Scientist: The target is an ArsR family transcriptional regulator from Methanothrix harundinacea. Its site is mostly helical, including R6, the stretch from H36 to A44, and E67 to L75. The binder is an antibody Fv, with heavy (HC) and light (LC) chains each numbered sequentially.

Target: MSDPFRLAILQLLREGELCVCEIMTAFDKPQSSTSHHLSILKRASLVKERKDGKWSRYRLSEGAVIEMMNLARLLTGD

Starting design: VH: QVQLVQSGAEVKKPGASVKVSCKASGYDFIYLFFHWVRQAPGQGLEWIGEFIPINGKPNYNEKFKSKATMTVDTSTNTAYMELSSLRSEDTAVYYCASLPLFSPNLGDQYWGQGTLVTVSS VL: DIQMTQSPSSLSASVGDRVTITCSASSSVDLFYWYQQKPGKAPKLLIYDTSSLVSGVPSRFSGSGSGTDYTFTISSLQPEDIATYYCQQDYNERWTFGQGTKVEIK

Backbone model:
Amino acid sequence: MSDPFRLAILQLLREGELCVCEIMTAFDKPQSSTSHHLSILKRASLVKERKDGKWSRYRLSEGAVIEMMNLARLLTGD
Amino acid sequence: QVQLVQSGAEVKKPGASVKVSCKASGYDFIYLFFHWVRQAPGQGLEWIGEFIPINGKPNYNEKFKSKATMTVDTSTNTAYMELSSLRSEDTAVYYCASLPLFSPNLGDQYWGQGTLVTVSS
Amino acid sequence: DIQMTQSPSSLSASVGDRVTITCSASSSVDLFYWYQQKPGKAPKLLIYDTSSLVSGVPSRFSGSGSGTDYTFTISSLQPEDIATYYCQQDYNERWTFGQGTKVEIK
Repeated sequence: MSDPFRLAILQLLREGELCVCEIMTAFDKPQSSTSHHLSILKRASLVKERKDGKWSRYRLSEGAVIEMMNLARLLTGD
Repeated sequence: QVQLVQSGAEVKKPGASVKVSCKASGYDFIYLFFHWVRQAPGQGLEWIGEFIPINGKPNYNEKFKSKATMTVDTSTNTAYMELSSLRSEDTAVYYCASLPLFSPNLGDQYWGQGTLVTVSS
Repeated sequence: DIQMTQSPSSLSASVGDRVTITCSASSSVDLFYWYQQKPGKAPKLLIYDTSSLVSGVPSRFSGSGSGTDYTFTISSLQPEDIATYYCQQDYNERWTFGQGTKVEIK
């Protein structure tokens, strides 16, 4: 079973801020689809966007850290 | 999967208010996005707005900003939309639709059955 | 300020015909969707991200397009495809629907 895609994006961003290009490459997905998933996470206040020339960069928000800790507890509760 | 069950039909007089409910089940409520869409008889679909429970933020279509108020009650897993100052042109079927925040793709959408609101003298 | 122009407003075709519906946006959009709605029922999403089929949607349905111009095709119309079809775009997190296309069988 694969993880839900937007959760996988959040897990990748635990490594630090990434550009859309790096996220696209990590999951082998088109830019428009990747940007759409990131916009959903931004709408939920789970990521923050920073414009950097041509590419946007994304990092986890404080709210995302809390939610990922809650999800991790549920998954590890065996 | 996600199921959305809406409140029953309403008949209201002009100037009244109505509150339509959308009870969700089958997913953790806080991780659902809610959209409200209306359809007047014989007409097309019209987007009213989006509500995101995890951050409590509404996003309204400007046309409806002074007409609609979207809220949620996480203790009952229910989304609400209240319409104020009803006029006859507000007669429509009102739908809730929902998208799970954590899904494998963007095609996961779920729709309620619709709520007919009739505004007449 | 995005306007969607969906064409035609209605059409009538025979079983097995190729049916084509177009939507034009007043400015370029990124995300494009197609819905089927039967009388008395909620809309049903068929296609997301321009060309991706929702799981369980028959392969006779397809979508394409970019920029301002988008196309929805039923490659071989079936009797159960009688419905109204809507395009929808998502721009700056706002949804806008086309006016709809009523599809009937001759």

Colleague: Every structure and outcome here is computed by comparing predicted interfaces, not measured. Each variant is judged against the template, the best design so far.

Scientist: What does HC F33Q + HC L101N + LC L31Y do?

Colleague: It comes out far behind in the prediction. HC F33, in CDR-H1, rests against target I40 and A44, whereas glutamine only grazes I40 and R43. HC N101 keeps the backbone hydrogen bond to target R6 but loses A44. LC Y31 adds a hydrogen bond to target S39, which apparently cannot offset the lost hydrophobic packing.

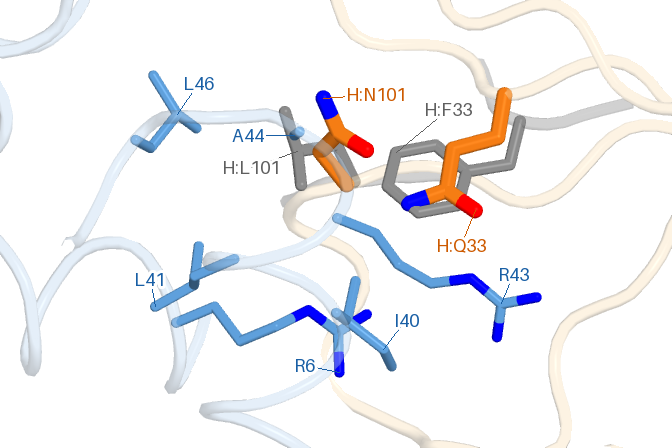
HC L101N and HC F33Q near target R6, I40 and A44, with old side chains gray, new ones orange and target residues blue. Each close-up shows one of several predicted models, with close polar atoms joined by dashes; a bond that most other predictions lack is treated as absent in the text.

Scientist: And HC I54D + HC S103N?

Colleague: This falls far behind, with no reliable pose predicted. HC I54, in CDR-H2, lies against target A44, L46 and E67, while HC S103, in CDR-H3, hydrogen-bonds to R6. Aspartate may suit that greasy, partly acidic patch poorly.

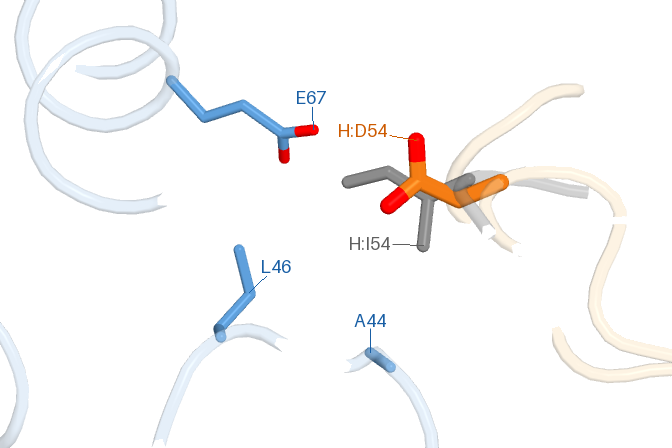
HC I54D with target A44, L46 and E67.

Scientist: What about HC N55Q + LC L31Q?

Colleague: The prediction puts it behind. HC N55 hydrogen-bonds to target S45 and the R43 backbone; glutamine, perhaps too long, keeps only the S45 bond. LC 31 meets target H36 either way.

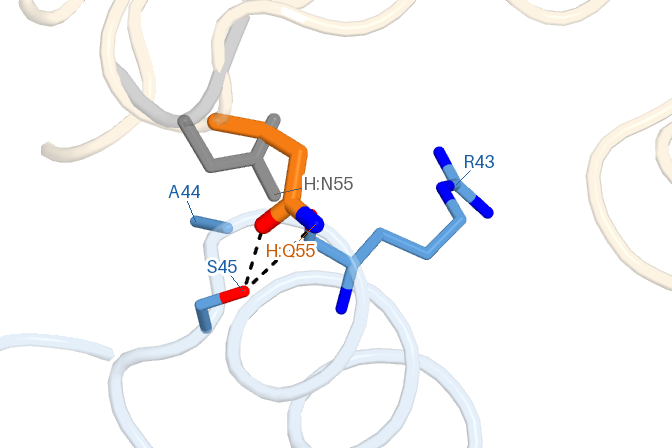
HC N55Q with target R43, A44 and S45.

Scientist: How does HC Y31F + HC F33Y fare?

Colleague: It comes out behind. Without its hydroxyl, HC 31 in CDR-H1 loses its hydrogen bond to target E67 and sits against N70 and L71. HC Y33 keeps target I40 but loses A44, and HC S103's bond to R6 also goes.

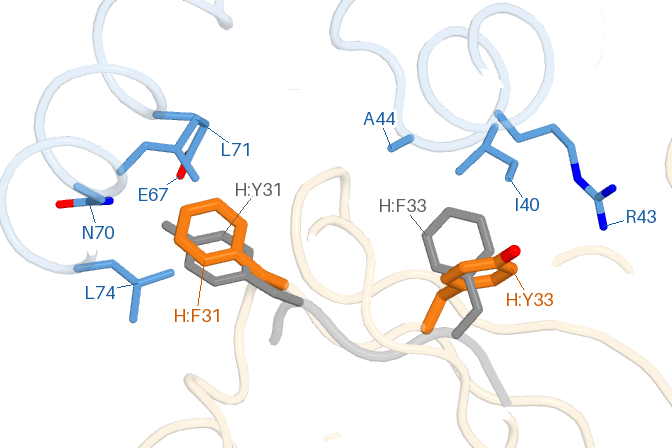
HC Y31F and HC F33Y near target I40, A44, E67 and L71.

Scientist: And HC F102M + HC S103T + LC D49I?

Colleague: The template stays ahead. The modelled pose shifts, and HC 102 trades target P4 and L10 for L75. HC T103 loses the R6 bond, HC N55 loses its S45 bond, and LC I49 only brushes the target. New contacts with target L74 and S39 seem insufficient compensation.

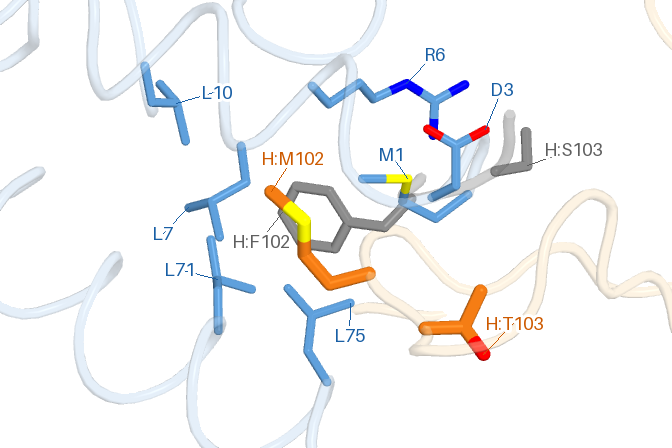
HC F102M and HC S103T near target R6, L7, L71 and L75.

Scientist: What happens with HC F33A + HC P100L + LC E93G?

Colleague: It lands behind in the prediction. HC A33 seems too small to reach target I40 and A44, LC G93 gives up packing against R43, and HC L100, like the proline, hardly reaches R6. HC S103's bond to R6 disappears too.

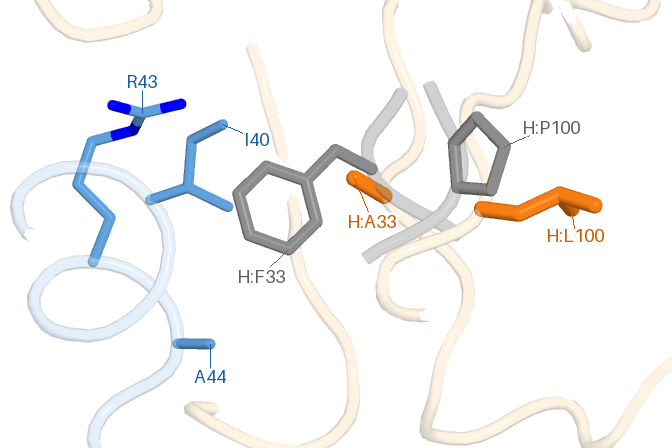
HC F33A and HC P100L with target I40, R43 and A44.

Scientist: And HC Y31V + LC D90H?

Colleague: Far behind, without a dependable predicted pose. Valine cannot supply HC Y31's hydrogen bond to target E67. LC D90 has no stable target contact, so the histidine's role is unclear.

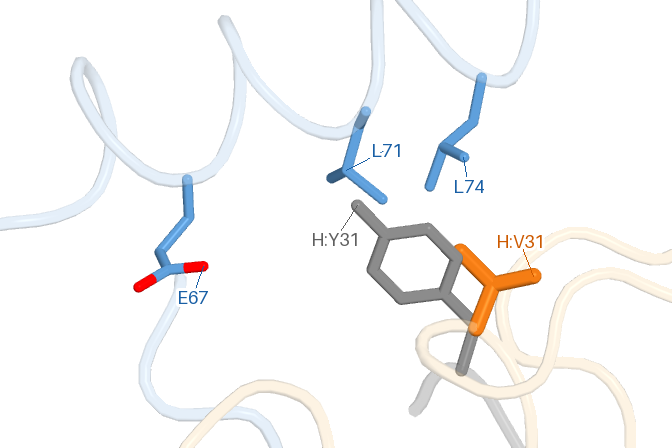
HC Y31V with target E67, L71 and L74.

Scientist: How about HC Y31W + HC S103K?

Colleague: The prediction leaves it far behind, and the pose is uncertain. Tryptophan might crowd the space by target E67 and L71, while lysine puts positive charge where serine bonds to the positive target R6.

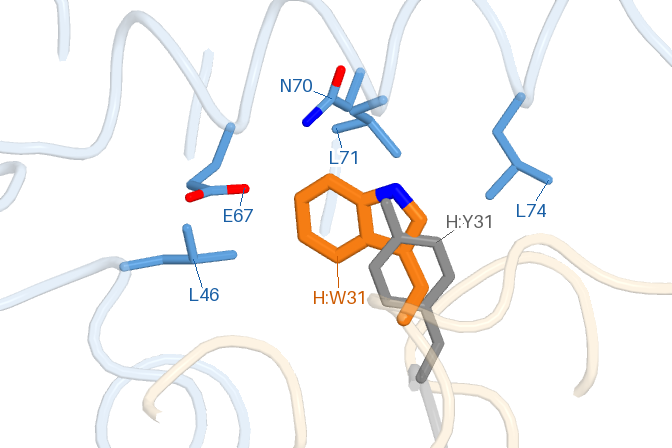
HC Y31W near target E67, N70 and L71.

Scientist: And HC F33H + HC S103I?

Colleague: That pair comes out behind. The smaller, more polar HC H33 only skims target I40, and HC I103 has no hydroxyl for R6. Either loss could matter.

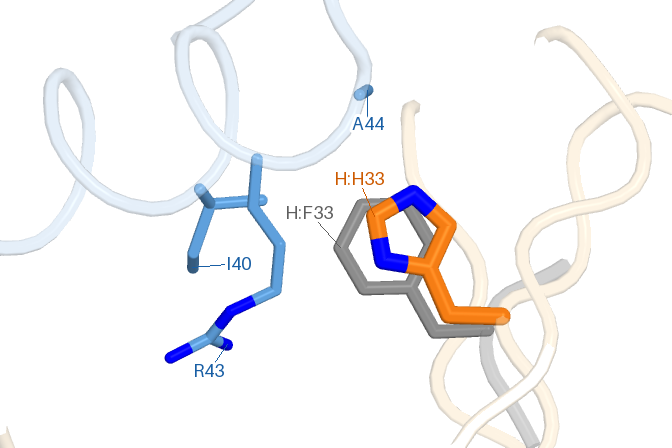
HC F33H with target I40, R43 and A44.

Scientist: What does HC I52V + LC D90E give?

Colleague: It comes out ahead in the prediction and becomes the template. LC E90, in CDR-L3, forms a salt bridge with target R43 that the shorter aspartate does not. HC V52 eases away from R43, possibly making room, and HC L106 gains target S33. The bridge is a plausible cause, though neither edit appears alone.

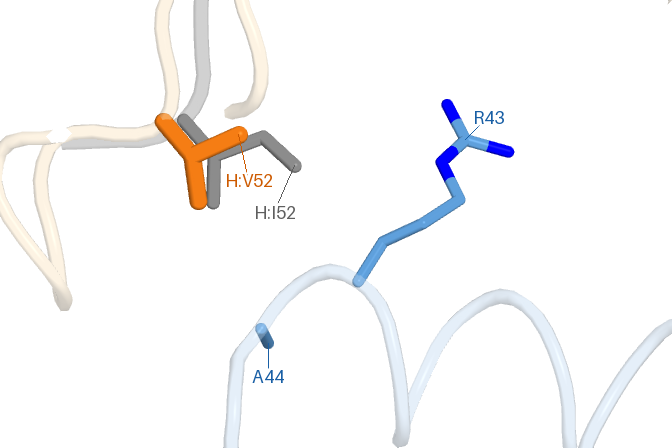
HC I52V with target R43 and A44.

Scientist: And HC Y31W + HC I54D + HC P100Y?

Colleague: This drops far behind, with no trustworthy pose. The edits disturb residues that meet target E67, A44 and L46, plus HC P100, whose backbone now bonds to R6. The blame cannot be divided.

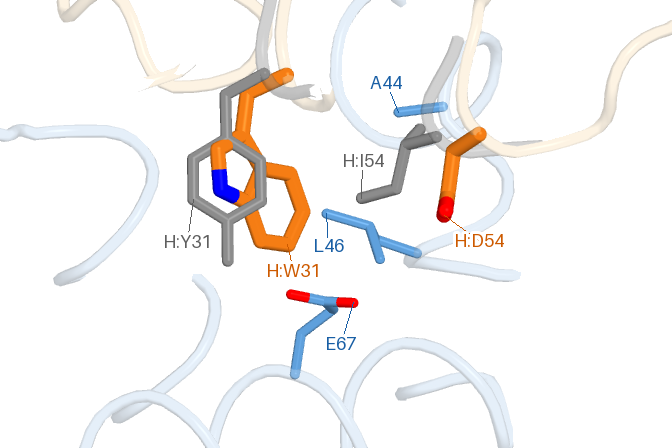
HC Y31W and HC I54D, laid onto the template's pose, near target A44, L46 and E67.

Scientist: What about HC D28T + LC L31Y?

Colleague: The prediction puts it ahead, so both edits join the template. The contacts don't explain why: HC 28 stays off the target, LC 31 in CDR-L1 still lies against target H36, and HC L106 loses S33. LC L31Y's earlier setback may therefore reflect its companion edits.

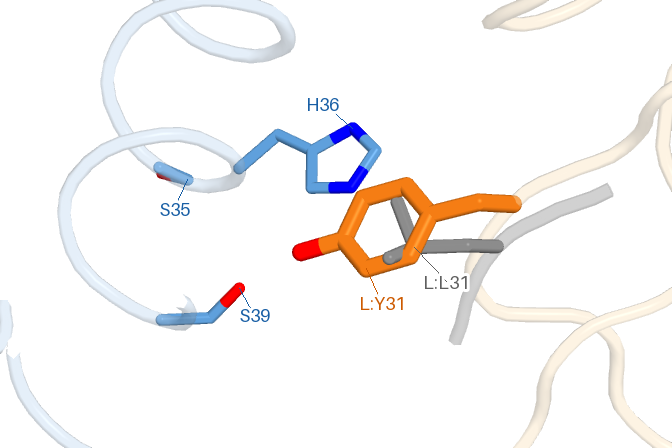
LC L31Y with target S35, H36 and S39.

Scientist: And HC F102V + HC Q109E?

Colleague: It comes out about level, so the template stands. HC 102 leaves target R6, L7, L10 and L46, keeps L71 and adds L75; HC 109 stays clear. As the pose shifts, HC Y27 and T28 reach target L74 and HC Y31 bonds to N70, but HC S103 releases R6. Gains and losses seem to cancel.

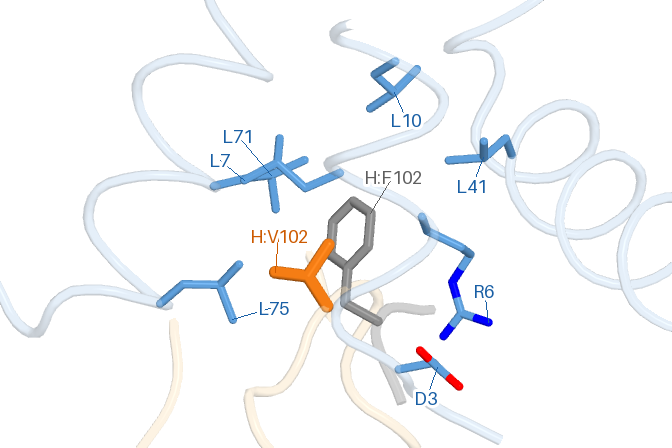
HC F102V near target R6, L7, L71 and L75.

Scientist: How does HC F33D + HC S103G do?

Colleague: It finishes behind in the prediction. HC D33 loses target I40 and A44 and scarcely meets R43, despite their opposite charges. HC G103 still bonds to R6 through its backbone, which points suspicion at the lost ring.

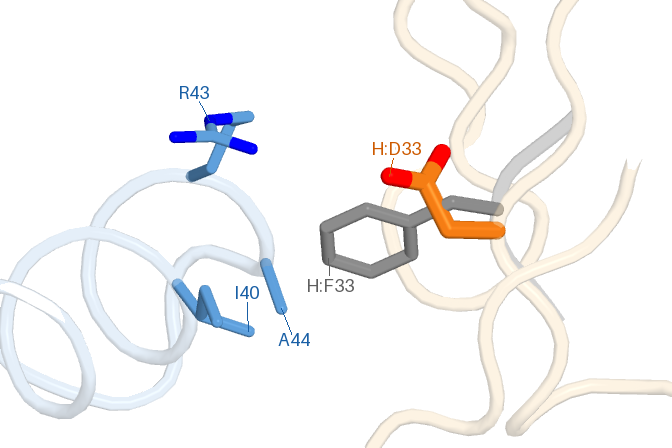
HC F33D with target I40, R43 and A44.

Scientist: And HC Y31L + HC V52I + HC N55Q?

Colleague: This one trails the template. HC L31 touches target L71 and L75 but cannot hydrogen-bond to E67. HC I52 again presses against R43, and HC Q55 again misses its backbone. The lost polar contacts may outweigh the added packing.

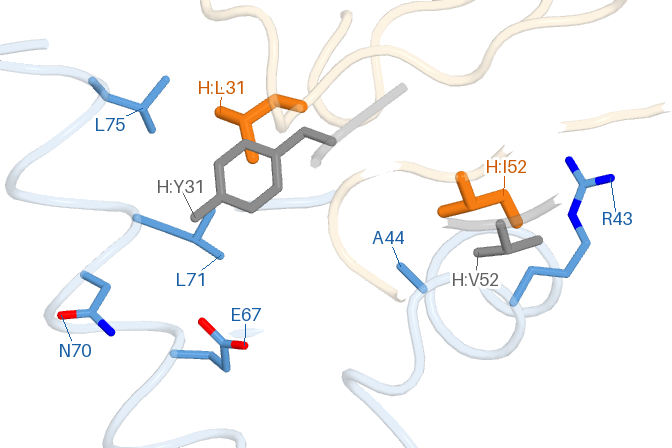
HC Y31L and HC V52I near target R43, E67 and L71.

Scientist: What about HC I30K + HC F102V + LC E93G?

Colleague: It comes out ahead in the prediction and becomes the template. HC 30, previously off the target, now forms a salt bridge with E67. HC V102 sits on target L71 and L75, and the shifted pose again gains L74 and N70 while losing HC S103's R6 bond. LC G93 loosens contact with R43. Since HC F102V earlier came in a level variant, the lysine is a likely but unisolated contributor.

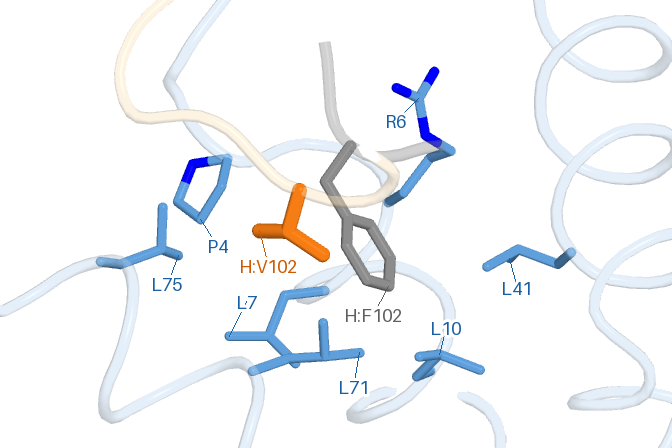
HC F102V near target L7, L10, L71 and L75.

Scientist: Which design is best overall?

Colleague: That one, far ahead of the start, with a confidently predicted interface. It carries HC D28T + HC I30K + HC I52V + HC F102V + LC L31Y + LC D90E + LC E93G.

Final design: VH: QVQLVQSGAEVKKPGASVKVSCKASGYTFKYLFFHWVRQAPGQGLEWIGEFVPINGKPNYNEKFKSKATMTVDTSTNTAYMELSSLRSEDTAVYYCASLPLVSPNLGDQYWGQGTLVTVSS VL: DIQMTQSPSSLSASVGDRVTITCSASSSVDYFYWYQQKPGKAPKLLIYDTSSLVSGVPSRFSGSGSGTDYTFTISSLQPEDIATYYCQQEYNGRWTFGQGTKVEIK

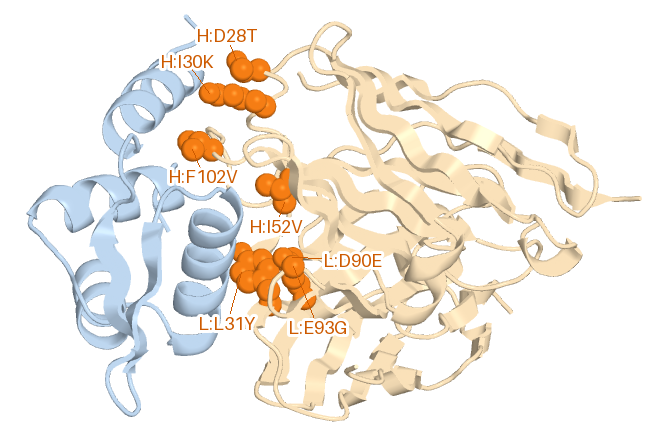
The final complex, target pale blue and binder pale orange, with changed side chains as orange spheres.

Scientist: So what does this target want?

Colleague: The predictions favor complementary charges: glutamates at HC 50 and LC 90 for target R43, and lysine at HC 30 for target E67. They favor tyrosine at HC 31, bonding to E67 and N70, and asparagine at HC 55 for S45 and the R43 backbone. Hydrophobic support comes from HC F33, I54 and L101 around target A44, and HC V102 on L71 and L75. LC Y31 covers target H36, while the HC 100 and 101 backbones hold R6.

Although edits always come in groups, the pattern argues against aspartate at HC 54, glutamine at HC 55, and replacing HC Y31, F33 or S103, even with close relatives.